# Designing a minibinder against an AraC-type arabinose-binding/dimerisation domain

The target is an AraC-type arabinose-binding/dimerisation domain-containing protein from Bacteroidota, possibly one domain of it: MGIIFVRYLNISMETQKTKTKPFLHNISKSLTASLMAFDLPILIERMKHTPTWTIEELHAEVLFKSHVRQIVLTALRAGTEIESYQSDSSVTLQVIEGKIKIHTRNGSITLGQGKMLLIKEKMKYSLTTGEDTVLLLTIVKDTL

The starting design is a 73-residue minibinder: MRRPDISFAEAVELARRKGVRPEALPHEDAEVYATSREEGVTIVYIRDPRPRYRYALFLAEDLPLVARRRIEE

The predicted pose of the binder on its target:
């Protein structure tokens, strides 16, 4: 059993307490927070203070999950190599800290802090880090 | 500290179901040493008993990834 750590600034309004309409079962529970804010610097510092920070090559914290999208804060130690596999989701990848080199069949590019990339469904790629890197991933399921 | 709840053989089978090729993971002597499970994301941490690499099998519902990092001895 996993426990979701959801971090956000307290911007939530009283609307969380007023859901009285039962027509949206699971969706209304996921929509109870009309605004969600995340303090990424704080979340990153907490992730870097985990006991396994120096050991594990990938650290991830799920910031938000619904049936259509996930937002995941990911940290990679320097020297990490990632290989992707086919996925029906698209991924928006934003470099929060550090730098990645990403390889596709069309060539490679290097993305530093502040840059972002959209990776469409079923795209294969590999990724390497030369330094400790923090990425923000938004994973969106393909919709009709 | 996250206790492993699957074996390496189970991790390979799980990865295979998600389209990860077995060649992306170490050979049969590897060990799952930790598992992290959050809603919608599972990470299986794997080490080779001859520790040249550590691996993380990252399984979001729709996004299988294999991360690895060389371990210096």
């Amino acid at each position: 059993m996993g426990i979701i750590f959801v971090r956000y600034l307290n911007i939530s309004m009283e609307t969380q307490k007023t859901k009285t309409k039962p027509f949206l079962h699971n969706i209304s529970k996921s929509l109870t927070a009309s605004l969600m804010a995340f303090d990424l610097p704080i979340l990153i510092e907490r992730m870097k203070h985990t006991p396994t920070w120096t050991i594990e090559e990938l650290h991830a914290e799920v910031l938000f999950k619904s049936h259509v999208r996930q937002i995941v804060l990911t940290a990679l130690r320097a020297g990490t190599e990632i290989e992707s596999y086919q996925s029906d989701s698209s991924v928006t990848l934003q470099v929060i800290e550090g730098k990645i080199k990403i390889h596709t069949r069309n060539g490679s590019i290097t993305l530093g802090q502040g840059k972002m990339l959209l990776i469409k469904e079923k795209m294969k790629y590999s990724l390497t880090t030369g330094e400790d890197t923090v990425l923000l991933l938004t994973i969106v399921k393909d919709t009709l | 500290m996250r206790r492993p709840d699957i074996s390496f053989a189970e991790a390979v089978e799980l990865a295979r179901r998600k389209g990860v090729r077995p060649e992306a993971l170490p050979h049969e002597d590897a060990e799952v040493y930790a598992t992290s499970r959050e809603e919608g994301v599972t990470i299986v941490y794997i080490r080779d008993p001859r520790p040249r690499y550590r691996y993380a099998l990252f399984l979001a519902e729709d996004l299988p990834l294999v991360a690895r990092r060389r371990i210096e001895e």

The binder's fourth strand pairs with the target strand that carries Glu81, Glu83 and Tyr85. Its other strands and loops meet target residues from Ile55 to Lys65, along with Ile139 and Lys141. All structures here are predictions, and the binding outcomes are computed from them rather than measured.

Each variant is made from the best design so far and compared with it. Mutations are always in the binder.

## Glu38→His

Glu38, in the first strand, rests against target Val62. Histidine here is predicted to destabilize the complex. It keeps that contact and adds a hydrogen bond to the Val62 backbone, but binder Arg2 loses its salt bridge to target Glu56. Such losses elsewhere may outweigh the new bond.

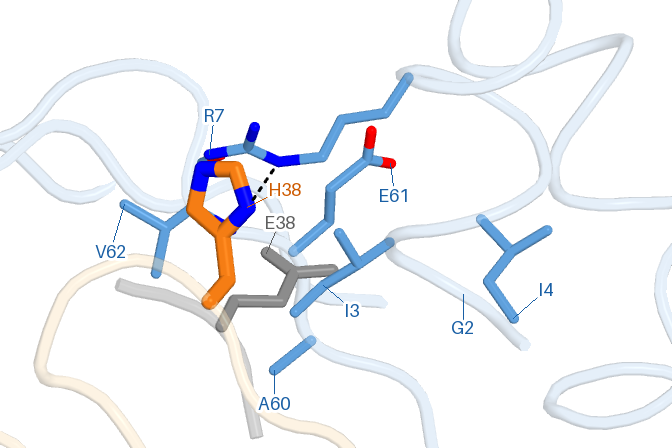
Glu38→His near target Ala60 and Val62, with the old side chain gray, the new one orange and target residues blue. These views use one predicted model apiece and draw its polar contacts as dashes; the text counts only contacts that most of the models share.

## Leu63→Ile + Ala67→Glu

In the fourth strand, Leu63 touches target Val91 and Ile139, and Ala67 touches target Ile82. The pair is predicted to destabilize the complex severely, leaving no reliable binding pose. A charge beside Ile82 or altered branching at position 63 could be responsible.

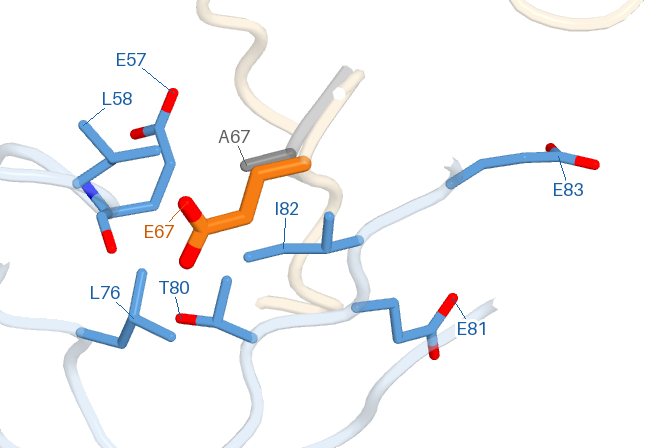
Ala67→Glu, overlaid on the earlier pose, near target Glu57 and Ile82.

## Glu61→Phe

Loop residue Glu61 forms salt bridges with target Lys65 and Lys141. Phenylalanine is predicted to stabilize the complex, and this variant becomes the best design so far. The ring lies against target His67, Val68, Arg69, Gln70, Ile139 and Lys141. Burying this surface probably contributes more than the salt bridges, which compete with water.

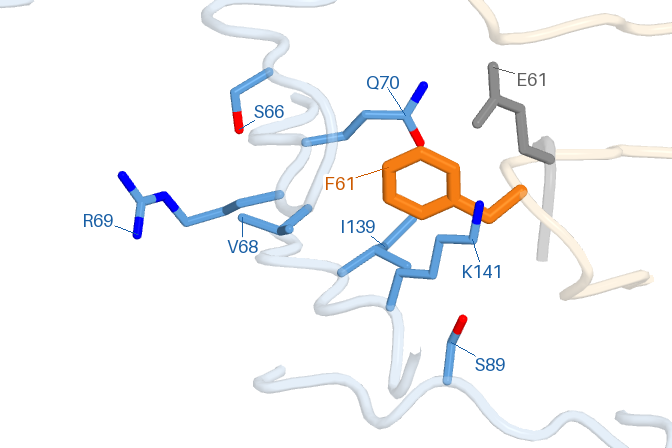
Glu61→Phe among target Val68, Gln70, Ile139 and Lys141.

## Gly19→Trp + Arg69→Tyr

Loop residue Gly19 grazes target Tyr85. Binder Arg69, in the fourth strand, touches target Glu57, Arg77 and Thr80 and hydrogen-bonds to the Ala78 backbone. A large destabilization is predicted, and no dependable pose emerges. Either ring may be hard to accommodate, but their effects cannot be separated.

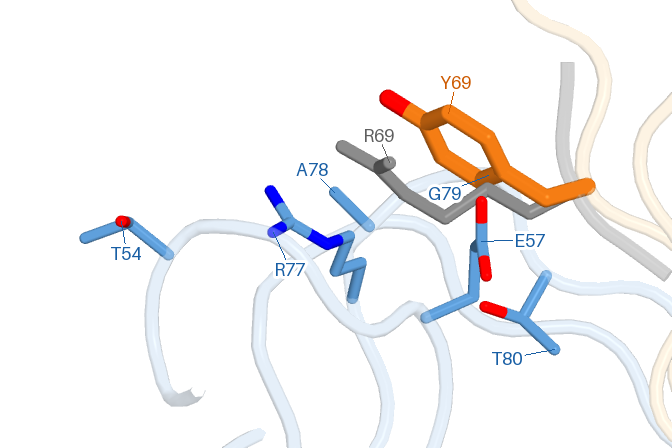
Arg69→Tyr near target Glu57, Arg77 and Thr80.

## Glu38→Tyr

Glu38 still lies against target Val62. With tyrosine, predicted stability is about the same, so glutamate stays. The ring makes the same contact, suggesting that extra bulk offers little here.

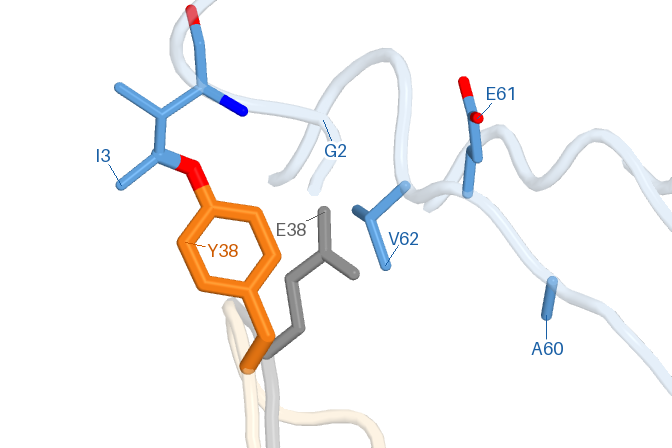
Glu38→Tyr beside target Ala60, Glu61 and Val62.

## Gly19→Ser + Ala56→Gln

Gly19 only brushes target Tyr85, while third-strand Ala56 touches target Glu57 and forms a backbone hydrogen bond to it. These mutations are predicted to destabilize the complex strongly, and the binder's placement becomes uncertain. Glutamine may crowd Glu57, or the loop may need glycine's flexibility.

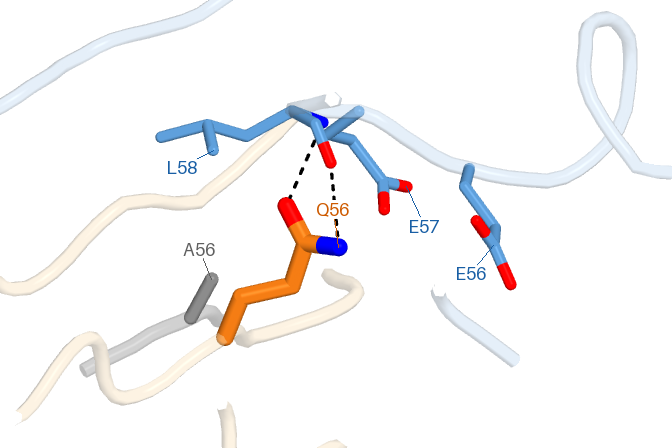
Ala56→Gln beside target Glu56, Glu57 and Leu58.

## Phe61→Ala

Phe61 covers the target's His67–Gln70 stretch, Ile139 and Lys141. Trimming it to alanine is predicted to destabilize the complex. The pose shifts and position 61 is left with a backbone hydrogen bond to target Gln70, which suggests that the ring helps seat the binder.

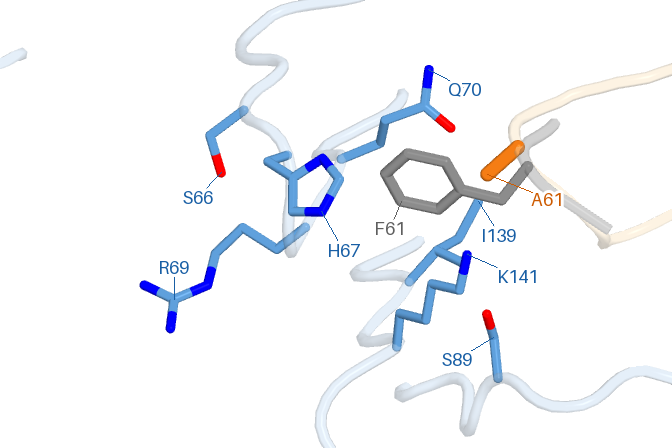
Phe61→Ala near target His67, Gln70 and Ile139.

## Leu65→His

Fourth-strand Leu65 sits against target Ile82 and Ser84. The histidine variant is predicted to form a less stable complex. It retains both neighbours and hydrogen-bonds to target Tyr125, while several contacts elsewhere disappear. A polar ring probably suits the surface of Ile82 less well than leucine does.

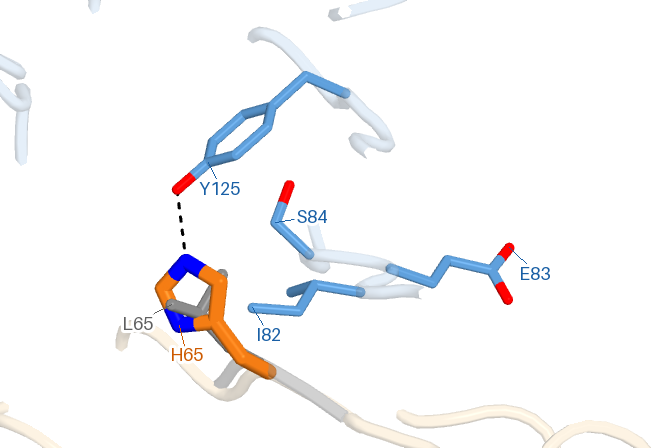
Leu65→His among target Ile82, Ser84 and Tyr125.

## Arg68→Ile

Arg68 holds target Glu81 through both backbone pairing and a salt bridge. Isoleucine is predicted to destabilize the complex greatly, with no credible pose remaining. Because isoleucine generally favors strands, the lost charge pairing is the likelier cause.

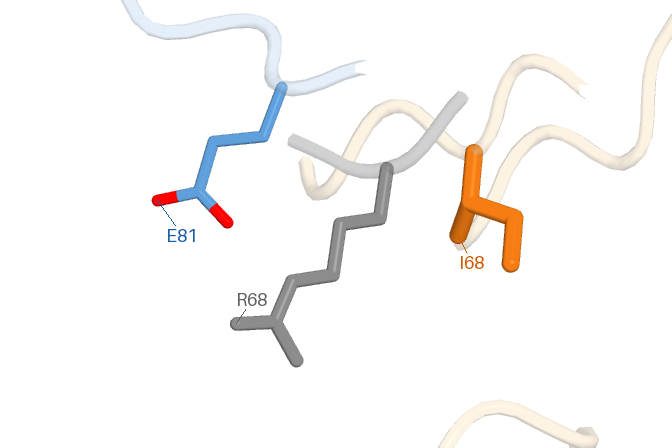
Arg68→Ile, overlaid on the earlier pose, beside target Glu81.

## Glu38→Gln + Pro64→Ala

Glu38 contacts target Val62, and fourth-strand Pro64 rests on target Tyr85 and pairs with its backbone. Together the mutations are predicted to stabilize the complex, and both are carried forward. Gln38 adds hydrogen bonds to the backbone of target Ala60 and Val62. Ala64 keeps the backbone pairing but loses the side-chain contact. The new bonds or a more regular strand could explain the gain.

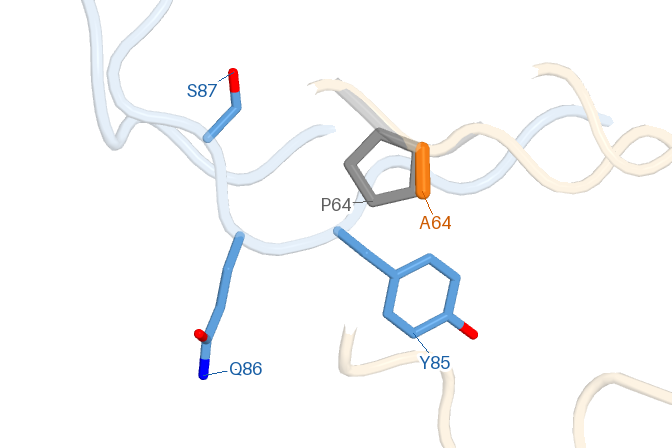
Pro64→Ala beside target Tyr85, Gln86 and Ser87.

## Tyr55→Phe + Ala64→Arg

Third-strand Tyr55 makes only light contact with target Glu57, and Ala64 pairs with the backbone of target Tyr85. Predicted stability hardly moves, and neither mutation is kept. Phe55 remains peripheral. Arg64 lies against Tyr85 and hydrogen-bonds to the target's Gln86 backbone, but binder Val66 loses its Tyr85 contact, so the changes may cancel.

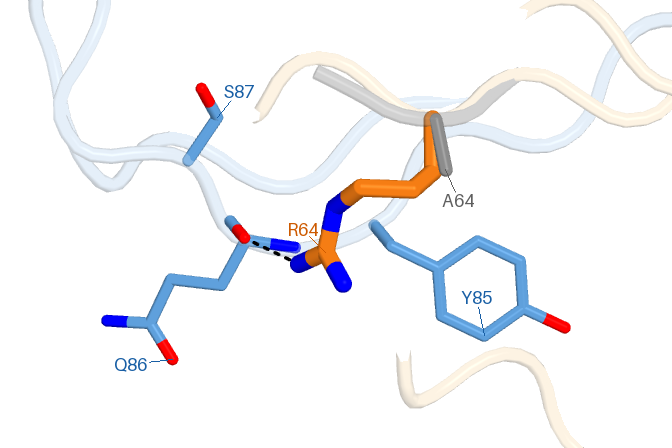
Ala64→Arg beside target Tyr85 and Gln86.

## Val20→Arg

Loop residue Val20 leans on target Tyr85. Arginine is predicted to destabilize the complex sharply. It loses that contact and ends up near target Lys124, probably trading a good nonpolar fit for repulsion between positive charges.

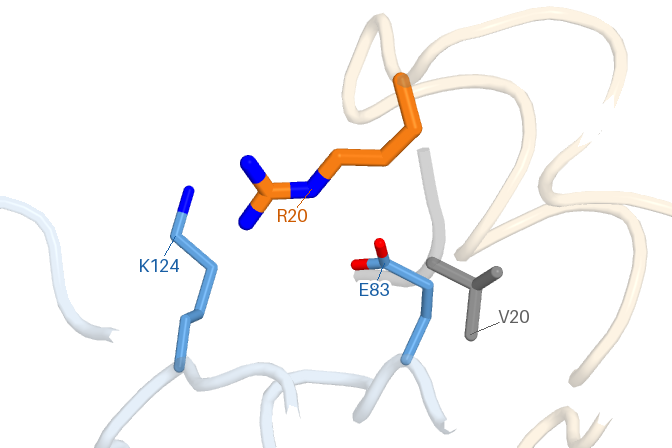
Val20→Arg near target Glu83 and Lys124, with the old binder overlaid on the new pose.

## Arg54→Gly + Asp62→Asn

Third-strand Arg54 touches target Glu57. Loop residue Asp62 hydrogen-bonds to target Ser87, Ser89 and the Asp88 backbone, close to Asp88's like charge. The pair leaves predicted stability essentially unchanged and is set aside. Gly54 has little contact with Glu57, while Asn62 forms backbone hydrogen bonds with Asp88 and Ser89. Relief from repulsion may offset the lost contacts.

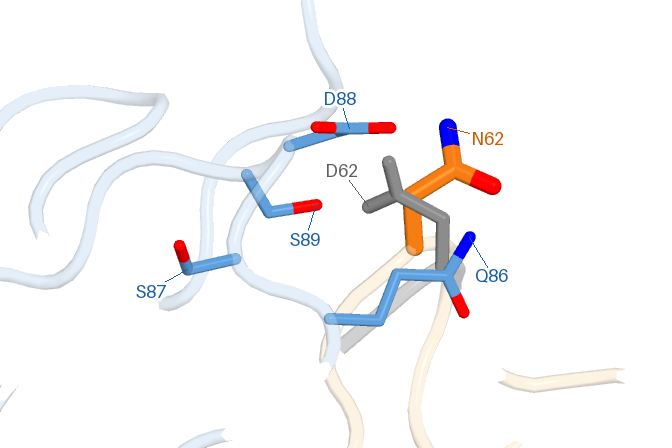
Asp62→Asn beside target Ser87, Asp88 and Ser89.

## Arg21→Pro + Val41→Leu

Loop residue Arg21 forms a salt bridge with target Glu83 and both touches and hydrogen-bonds to target Tyr85. Second-strand Val41 meets target Val62. This combination is predicted to stabilize the complex and becomes the best design so far. Pro21 stays against Tyr85, Leu41 stays against Val62, and binder Phe61 now reaches target Lys65. A stiffer loop or a snugger fit at Val62 may help, though neither mutation is tested alone.

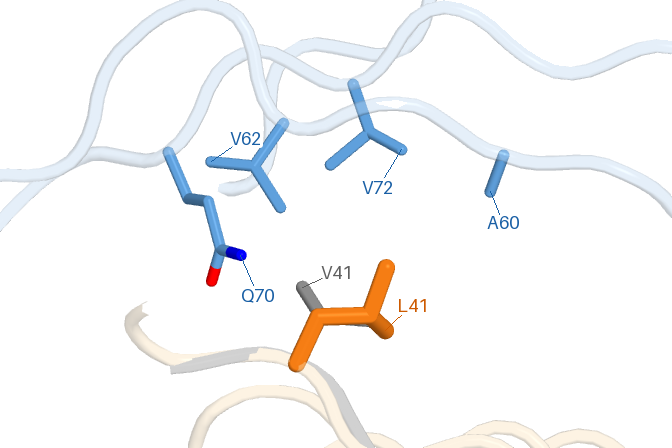
Val41→Leu among target Ala60, Val62, Gln70 and Val72.

## Ala67→Ser

Ala67 faces target Ile82. Serine makes little difference to predicted stability, so alanine remains. Ser67 keeps the contact and hydrogen-bonds to target Glu57, perhaps gaining only enough to pay for taking its hydroxyl out of water.

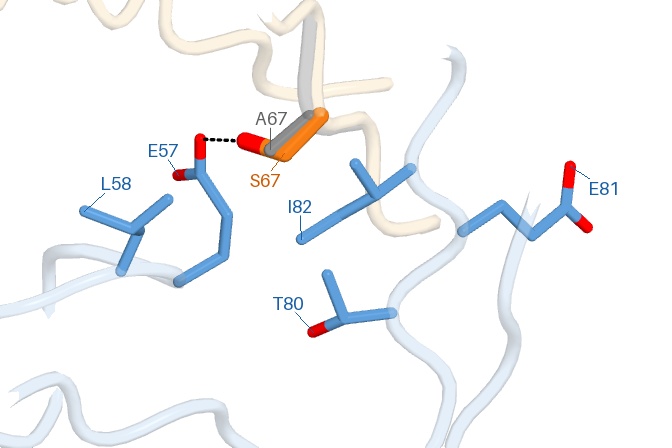
Ala67→Ser near target Glu57 and Ile82.

## Arg2→Ala + Phe61→Arg

Arg2, in the N-terminal loop, forms a salt bridge with target Glu56. Phe61 spans target Lys65, His67–Gln70, Ile139 and Lys141. The complex is predicted to be about as stable as before, and the variant is not adopted. Ala2 has no lasting target contact, although binder Met1 now touches Glu56. Arg61 sits near the like charge of Lys65. The contacts do not explain why these losses are tolerated.

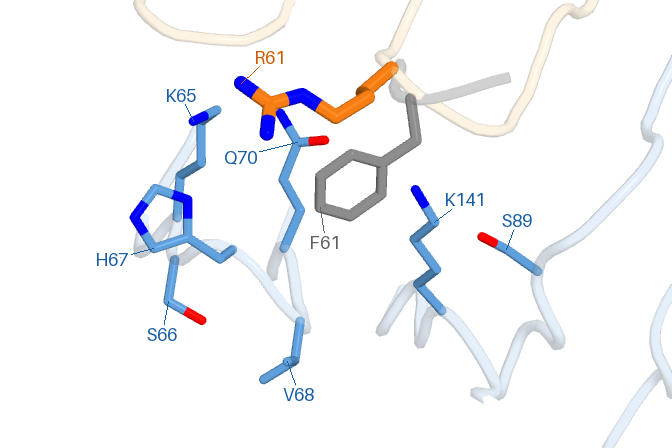
Phe61→Arg near target Lys65, His67 and Lys141.

## The final design and the target's preferences

The best design overall carries Arg21→Pro + Glu38→Gln + Val41→Leu + Glu61→Phe + Pro64→Ala: MRRPDISFAEAVELARRKGVPPEALPHEDAEVYATSRQEGLTIVYIRDPRPRYRYALFLAFDLALVARRRIEE

Its modelled interface is confident, and it is predicted to form a far more stable complex than the starting design.

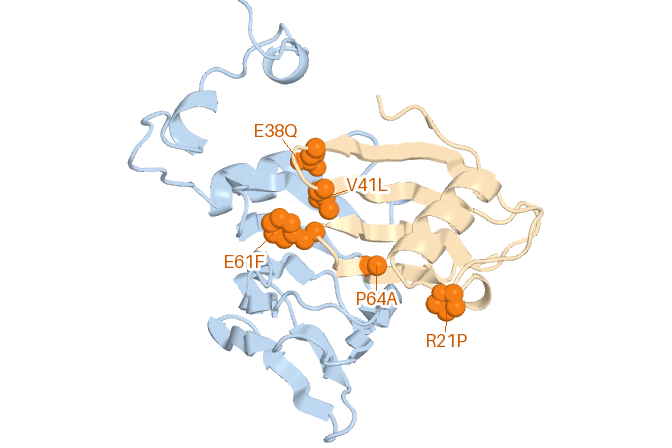
The final complex, with the target pale blue, the binder pale orange and side chains that differ from the start as orange spheres.

The predictions favor a binder strand paired through positions 64, 66 and 68 with target Tyr85, Glu83 and Glu81, with arginine at 68 to match Glu81's charge. Facing target Ile82, they favor leucine over histidine at 65 and a small residue, alanine or serine, at 67.

In the binder's loops, they favor a compact nonpolar side chain at 20 against target Tyr85. At 61, phenylalanine does better than glutamate or alanine, though arginine is tolerated in combination with Arg2→Ala. Gln38 and Leu41 at target Val62, like Pro21 and Ala64 at target Tyr85, have support only as parts of paired mutations.

The models argue against arginine at 20, isoleucine at 68 and histidine at 38. Binder Gly19, Ala56, Leu63 and Arg69 are safest left alone and glutamate at 67 avoided, although that evidence also comes only from pairs. An added hydrogen bond does not by itself ensure a predicted gain.